Substitutions in a nanobody designed against a nucleoside diphosphate kinase regulator from Alphaproteobacteria

Target sequence: MSEKGRVRKMKEYSKKPRKPSIVIGKTDQERLNNLALVAAERFPEISDGLLLELERARVVADVSVPRNVVRMGSTVEYETDTGDARRVTLVFPRDADISEGKISILTPIGTALLGLAAGQAMNWAARDGRQHKLTVLTVS

Starting nanobody, numbered sequentially along the chain: EVKLVESGGGLVQPGGSLRLSCAASGSSEPMDIMGWYRQTPGKQRDLVADIIKDGKALYGDSVKGRFTISRDNTKNTVYLQMNSLKPEDTAVYYCYGALEGFNAYWGQGTQVTVSS

All structures and binding outcomes described here were computed, and none was measured experimentally.

The first mutant was p.Pro30Ile + p.Gly101Tyr. Pro30 in CDR1 had no stable target contact, and Gly101 in CDR3 only grazed target Leu106 and Thr107. Predicted affinity rose, and both substitutions were kept. Ile30 remained uninvolved, whereas Tyr101 packed against target Phe43 and Ile46, and binder Lys56 reached target Arg42. Covering this hydrophobic helix-and-loop patch with an aromatic ring probably supplied the gain.

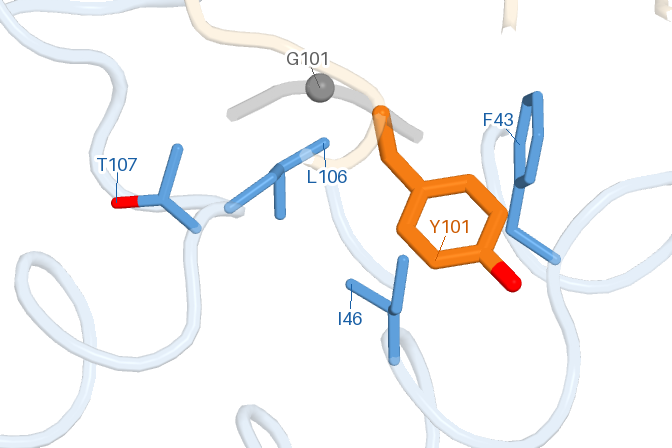
Close-up of p.Gly101Tyr with target Phe43, Ile46, Leu106 and Thr107 (old side chain gray, new orange, target blue). These views use one predicted model apiece and draw its polar contacts as dashes; the text goes by what most predictions agree on, which may be fewer bonds.

In p.Ile52Asn + p.Tyr105Arg, the original CDR2 isoleucine lay against target Arg42 and Phe43, and the CDR3 tyrosine against target Ile98. The pair was predicted to be beneficial and was carried forward. Both new residues kept those partners, and Asn52 added a hydrogen bond to the Arg42 backbone. Binder Gln44 and Asn103 formed hydrogen bonds to target Arg94 and the Ser104 backbone, respectively. These polar contacts may have outweighed some lost packing elsewhere.

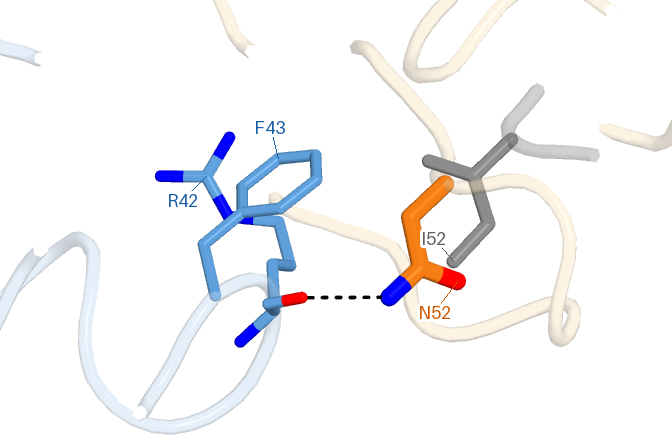
p.Ile52Asn with target Arg42 and Phe43.

Next, p.Leu58Ile + p.Tyr101Leu altered a CDR2 leucine resting on target Arg42 and the tyrosine now spanning target Phe43, Ile46, Pro108 and Arg127. The mutant greatly underperformed the best design so far in silico and was discarded. No reliable pose emerged; leucine may have been too small to replace the ring.

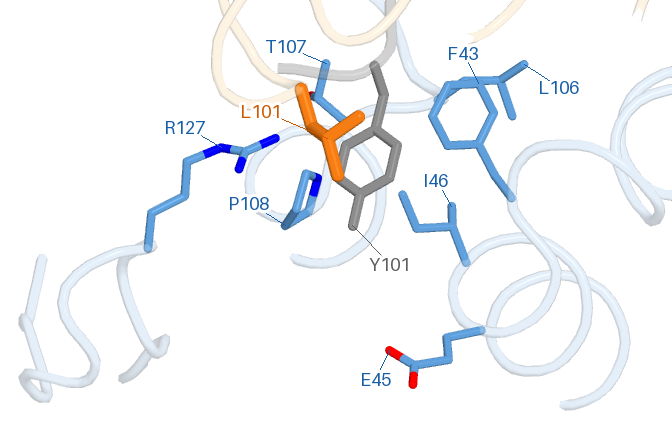
p.Tyr101Leu with target Phe43, Ile46, Pro108 and Arg127.

Mutant p.Asp32Tyr + p.Asn52Glu replaced the CDR1 aspartate, which touched target Phe43 and formed a salt bridge with target Arg127, and the asparagine bonded to the target Arg42 backbone. Predicted affinity fell sharply. The binder could not be placed confidently, plausibly because tyrosine lacks the charge for that bridge and glutamate cannot donate a side-chain hydrogen bond.

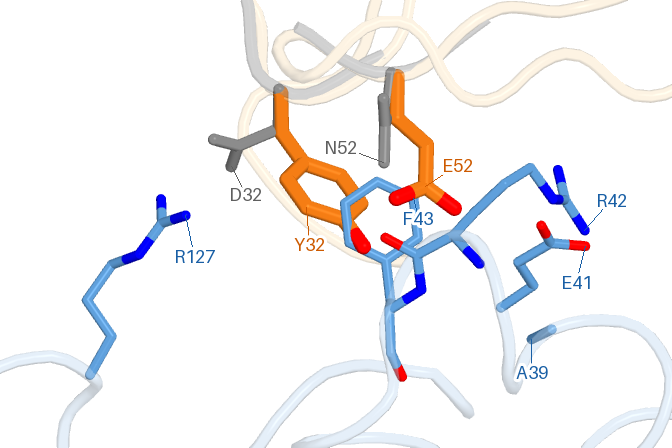
p.Asp32Tyr + p.Asn52Glu, overlaid on the earlier pose, with target Arg42, Phe43 and Arg127.

With p.Tyr101Phe + p.Asn103Asp, CDR3 changed at the ring over target Phe43 and Ile46 and at the asparagine bonded to the target Ser104 backbone. This was predicted to weaken binding and was not kept. Phe101 retained Phe43 and Ile46 but lost target Pro108 and Arg127, while Asp103 merely brushed target Ile98. Removing either the hydroxyl or the amide could have been responsible.

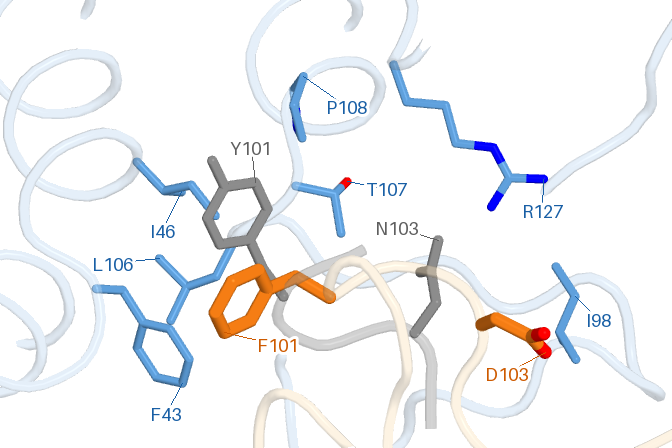
p.Tyr101Phe + p.Asn103Asp with target Phe43, Ile46, Ile98 and Arg127.

The combination p.Asn52Ile + p.Phe102Tyr restored the original residue beside target Arg42 and Phe43 and changed a CDR3 ring contacting target Phe43, Pro93 and Leu106. It outperformed in silico and became the best design so far. Tyr102 kept that packing and gained a backbone-to-backbone hydrogen bond with Leu106, although the hydrogen bonds from binder positions 52 and 103 disappeared. The new bond did not involve the hydroxyl, so a better-seated loop is a possible explanation.

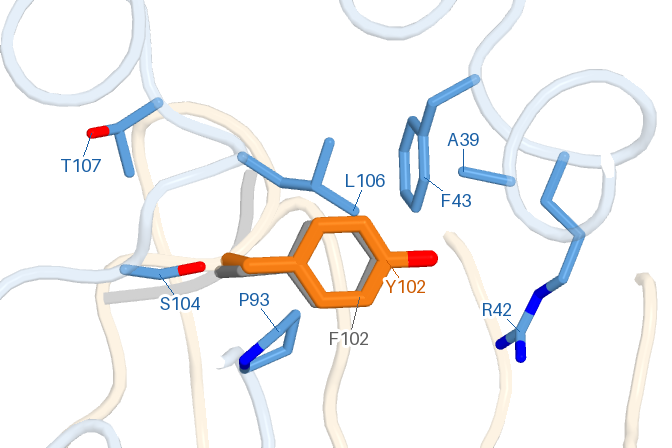
p.Phe102Tyr with target Phe43, Pro93 and Leu106.

In p.Asp32Pro + p.Asp50Glu, both original aspartates formed salt bridges, Asp32 with target Arg127 and Asp50, in CDR2, with target Arg42. The change was predicted to be strongly deleterious, and no dependable complex was obtained. Proline removed a charge, and the longer glutamate may have misplaced the other.

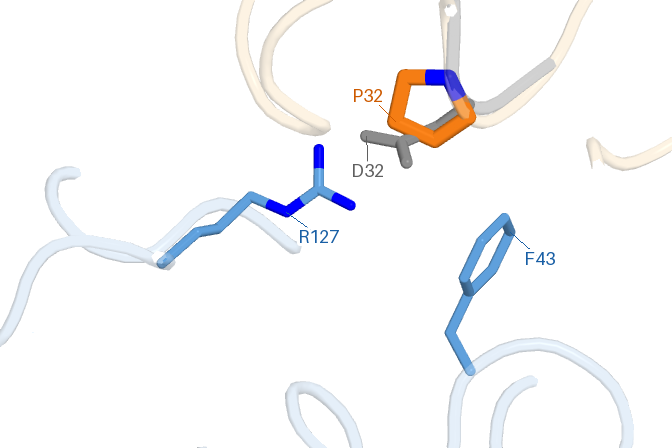
p.Asp32Pro, overlaid on the earlier pose, with target Phe43 and Arg127.

Mutant p.Leu58Ala + p.Arg105Tyr changed residues lying against target Arg42 and Ile98, respectively. It was predicted to be neutral and was not adopted. Ala58 scarcely reached Arg42, while Tyr105 preserved the Ile98 contact. Binder Asn103 gained packing on target Ile98 and Ile103, and Tyr102 lost its backbone bond. Both substituted sites appeared to tolerate some variation, unless opposing effects cancelled.

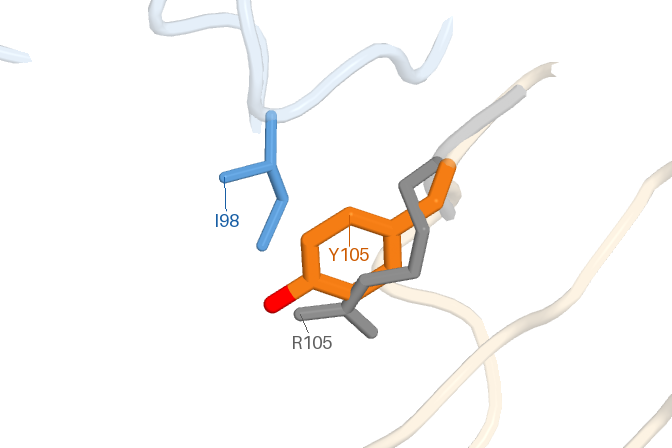
p.Arg105Tyr with target Ile98.

In p.Ile33Tyr + p.Ala104Trp, the CDR1 isoleucine had touched target Phe43, and the CDR3 alanine had rested on target Ala96 while pairing its backbone with target Ile98. Predicted affinity dropped steeply, with no credible pose. Either large ring might have crowded the interface, particularly tryptophan where the backbones met.

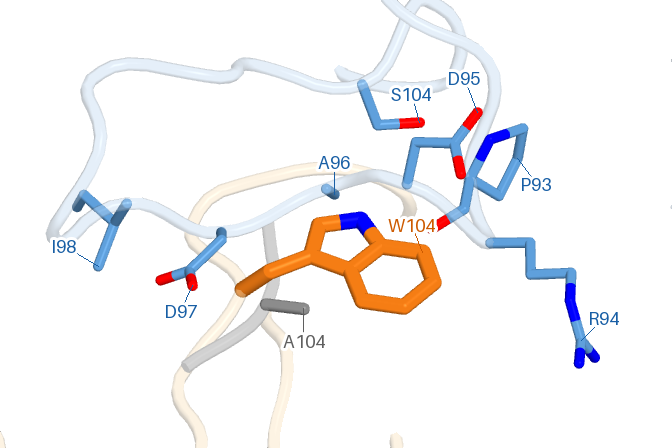
p.Ala104Trp, overlaid on the earlier pose, with target Ala96, Asp97 and Ile98.

The pair p.Asp50Pro + p.Glu100Asp altered the partner of target Arg42 and a CDR3 glutamate that skimmed target Leu106, Thr107, Pro108 and Arg127. It was predicted to weaken binding severely, and the pose was uncertain. Proline seemed the likelier cause, since it cannot form a salt bridge and can distort a strand.

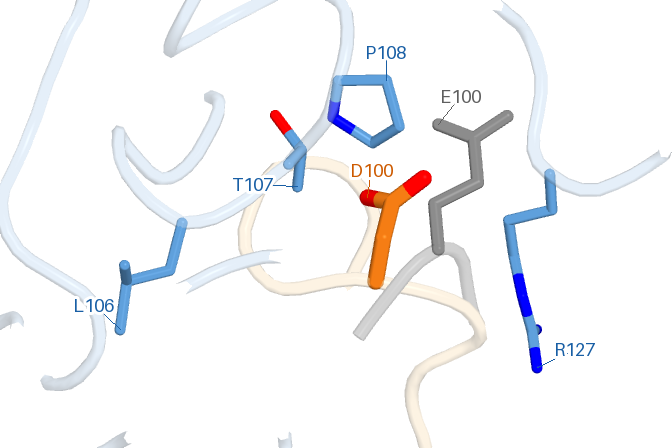
p.Glu100Asp, overlaid on the earlier pose, with target Leu106, Thr107, Pro108 and Arg127.

Mutant p.Ile52Met + p.Leu58Phe exchanged the CDR2 side chains flanking target Arg42, of which Ile52 also met target Phe43. It underperformed badly in silico and yielded no trustworthy pose. Both replacements were hydrophobic, suggesting that their greater length or bulk was the problem.

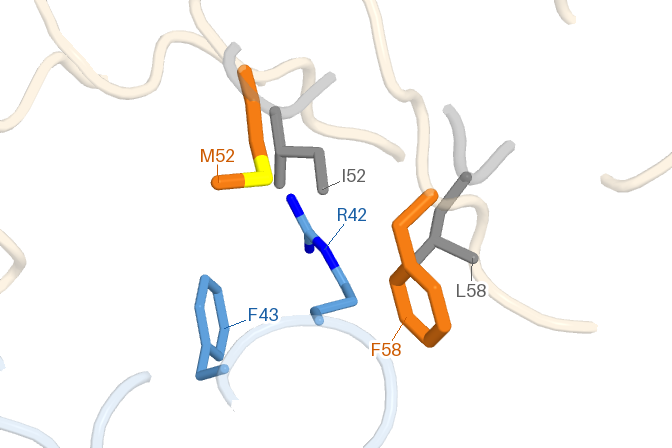
p.Ile52Met + p.Leu58Phe with target Arg42 and Phe43.

Then p.Tyr101Lys + p.Tyr102Glu replaced the rings covering target Phe43, Ile46, Pro93, Leu106 and Pro108; Tyr101 also hydrogen-bonded to target Glu45. Predicted affinity fell heavily, and no binding mode was well supported. Charged side chains, which are costly to strip of water, probably suited this largely nonpolar surface poorly.

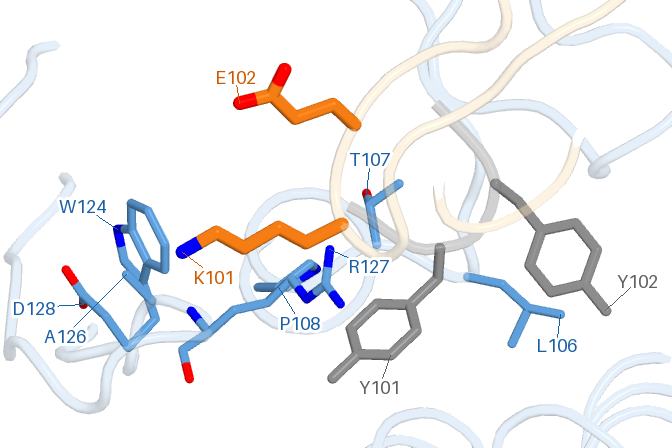
p.Tyr101Lys + p.Tyr102Glu, overlaid on the earlier pose, with target Leu106, Pro108 and Arg127.

In p.Asn103Pro + p.Arg105Tyr, the asparagine had lightly touched target Ile98, Ile103 and Thr107, and the arginine had leaned on Ile98. The mutant was predicted to be highly deleterious and lacked a reliable pose. Because Tyr105 had been tolerated earlier, proline was the likelier cause, perhaps by constraining the CDR3 backbone.

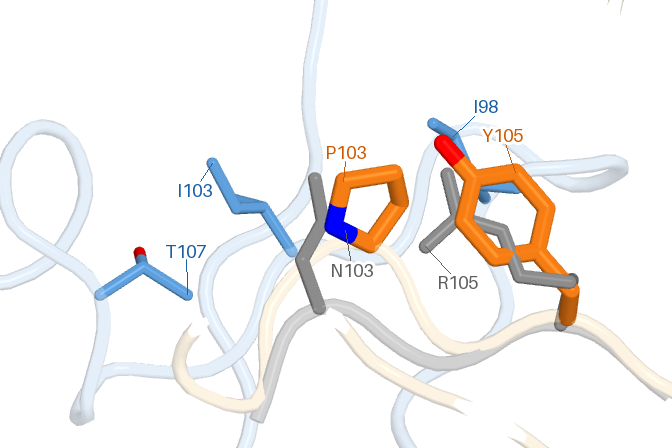
p.Asn103Pro + p.Arg105Tyr, overlaid on the earlier pose, with target Ile98, Ile103 and Thr107.

Mutant p.Glu29Ile + p.Asp50Asn changed a CDR1 glutamate then without a stable contact and the aspartate paired with target Arg42. It was predicted to weaken binding greatly, and no convincing complex formed. Asparagine resembles aspartate in shape but is uncharged, which pointed to the importance of the salt bridge.

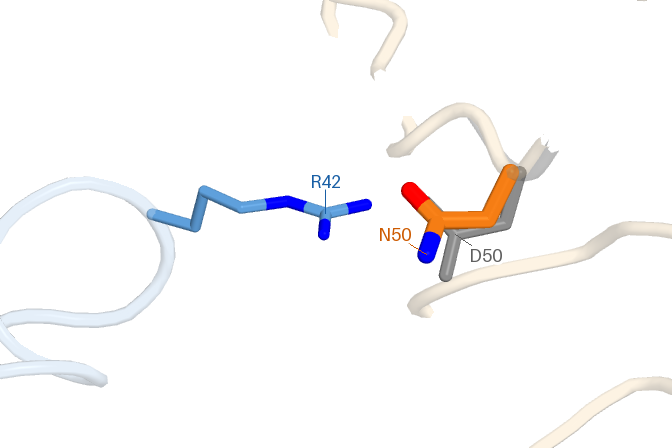
p.Asp50Asn, overlaid on the earlier pose, with target Arg42.

In p.Lys53Asn + p.Asn103Lys, the original CDR2 lysine sat near the similarly charged target Arg127, and the asparagine bordered target Ile98, Ile103 and Thr107. The mutant fell far short in silico, with its placement unresolved. Any relief of repulsion may have been outweighed by putting a long, charged side chain beside the target isoleucines.

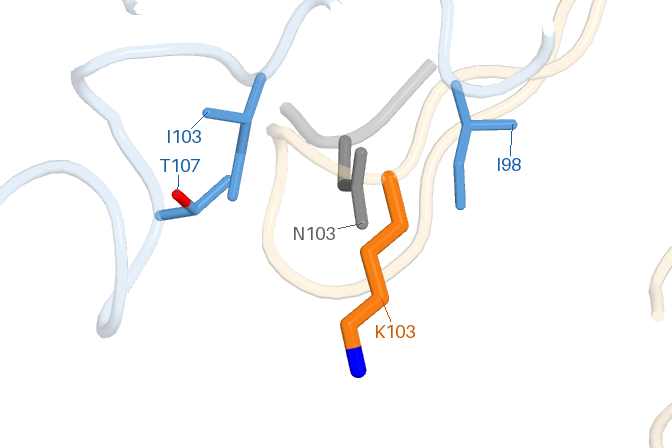
p.Asn103Lys, overlaid on the earlier pose, with target Ile98, Ile103 and Thr107.

The pair p.Ile52Asp + p.Arg105Val changed the residue against target Arg42 and Phe43 and the one against target Ile98. Predicted affinity fell markedly, without a dependable pose. As isoleucine and asparagine had both served at position 52, a charge beside Phe43 may have been unfavorable, although valine could also have been too short for Ile98.

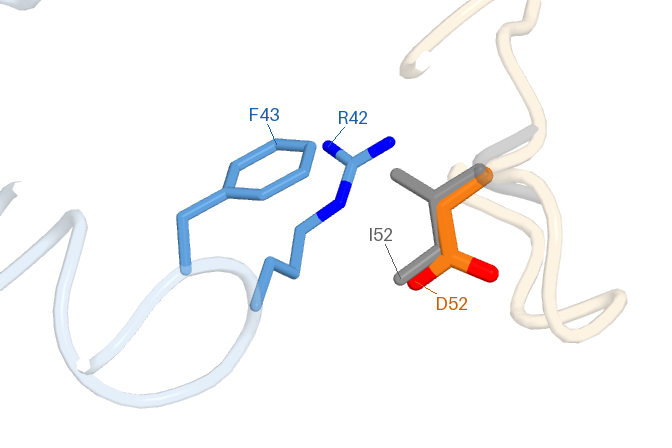
p.Ile52Asp, overlaid on the earlier pose, with target Arg42 and Phe43.

Mutant p.Lys53Trp + p.Tyr102Phe replaced the lysine near target Arg127 and the tyrosine contacting target Phe43, Pro93 and Leu106. It was predicted to be strongly deleterious. Trp53 found no lasting partner, and Phe102 kept its packing and added target Ile46 but lost the backbone bond. Binder Glu29 gained a salt bridge to Arg127, while Asp32 and Ile33 left Phe43 and Tyr101 released target Glu45. Earlier designs had accommodated Phe102, so tryptophan may have disturbed the neighboring loops.

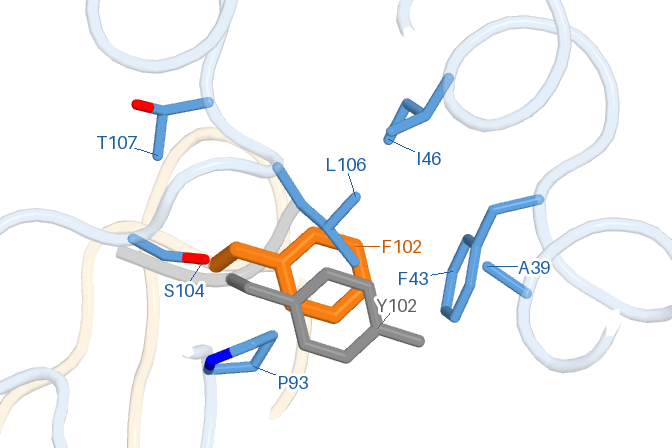
p.Tyr102Phe with target Phe43, Ile46, Pro93 and Leu106.

In p.Ile33Val + p.Asp50Leu, the original residues had engaged target Phe43 and Arg42, respectively. The mutant underperformed in silico and was not kept. It adopted a different pose, with Val33 against target Asn34 and Leu50 against target Leu37, possibly because the salt bridge no longer anchored it.

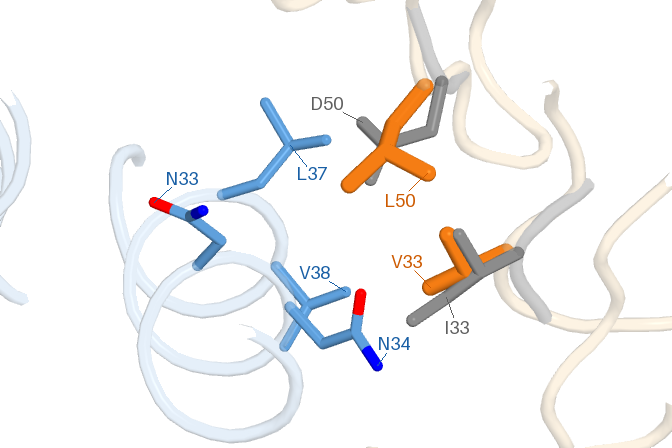
p.Ile33Val + p.Asp50Leu, with the earlier binder overlaid on the new pose, beside target Asn34 and Leu37.

The best design overall came from the sixth mutant and differed from the start by p.Pro30Ile + p.Gly101Tyr + p.Phe102Tyr + p.Tyr105Arg. It was predicted to bind far more strongly than the starting nanobody, with moderate confidence in the modelled interface.

Final sequence: EVKLVESGGGLVQPGGSLRLSCAASGSSEIMDIMGWYRQTPGKQRDLVADIIKDGKALYGDSVKGRFTISRDNTKNTVYLQMNSLKPEDTAVYYCYGALEYYNARWGQGTQVTVSS

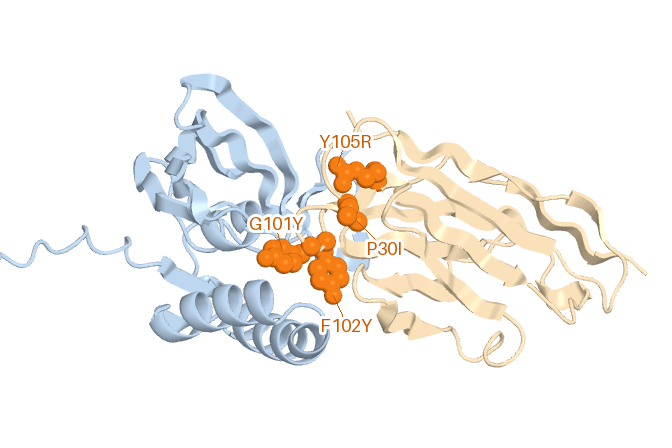
The final complex, with the target pale blue, the binder pale orange and side chains differing from the start as orange spheres.

Because substitutions were always paired, individual preferences remained inferences. The predictions favored tyrosines at binder positions 101 and 102 over the hydrophobic surface around target Phe43, and aspartates at 32 and 50 facing target Arg127 and Arg42. Isoleucine at 33 and a compact, uncharged residue at 52 completed the packing on Phe43. A small residue at 104 suited backbone pairing with target Ile98, beside arginine or tyrosine at 105, while framework Arg45 and Trp106 held target Arg94, Ala96 and Asp97. The predictions argued against replacing either aspartate, adding bulk at 33, 53, 58 or 104, introducing charge at 52 or 101 to 103, and placing proline at 103.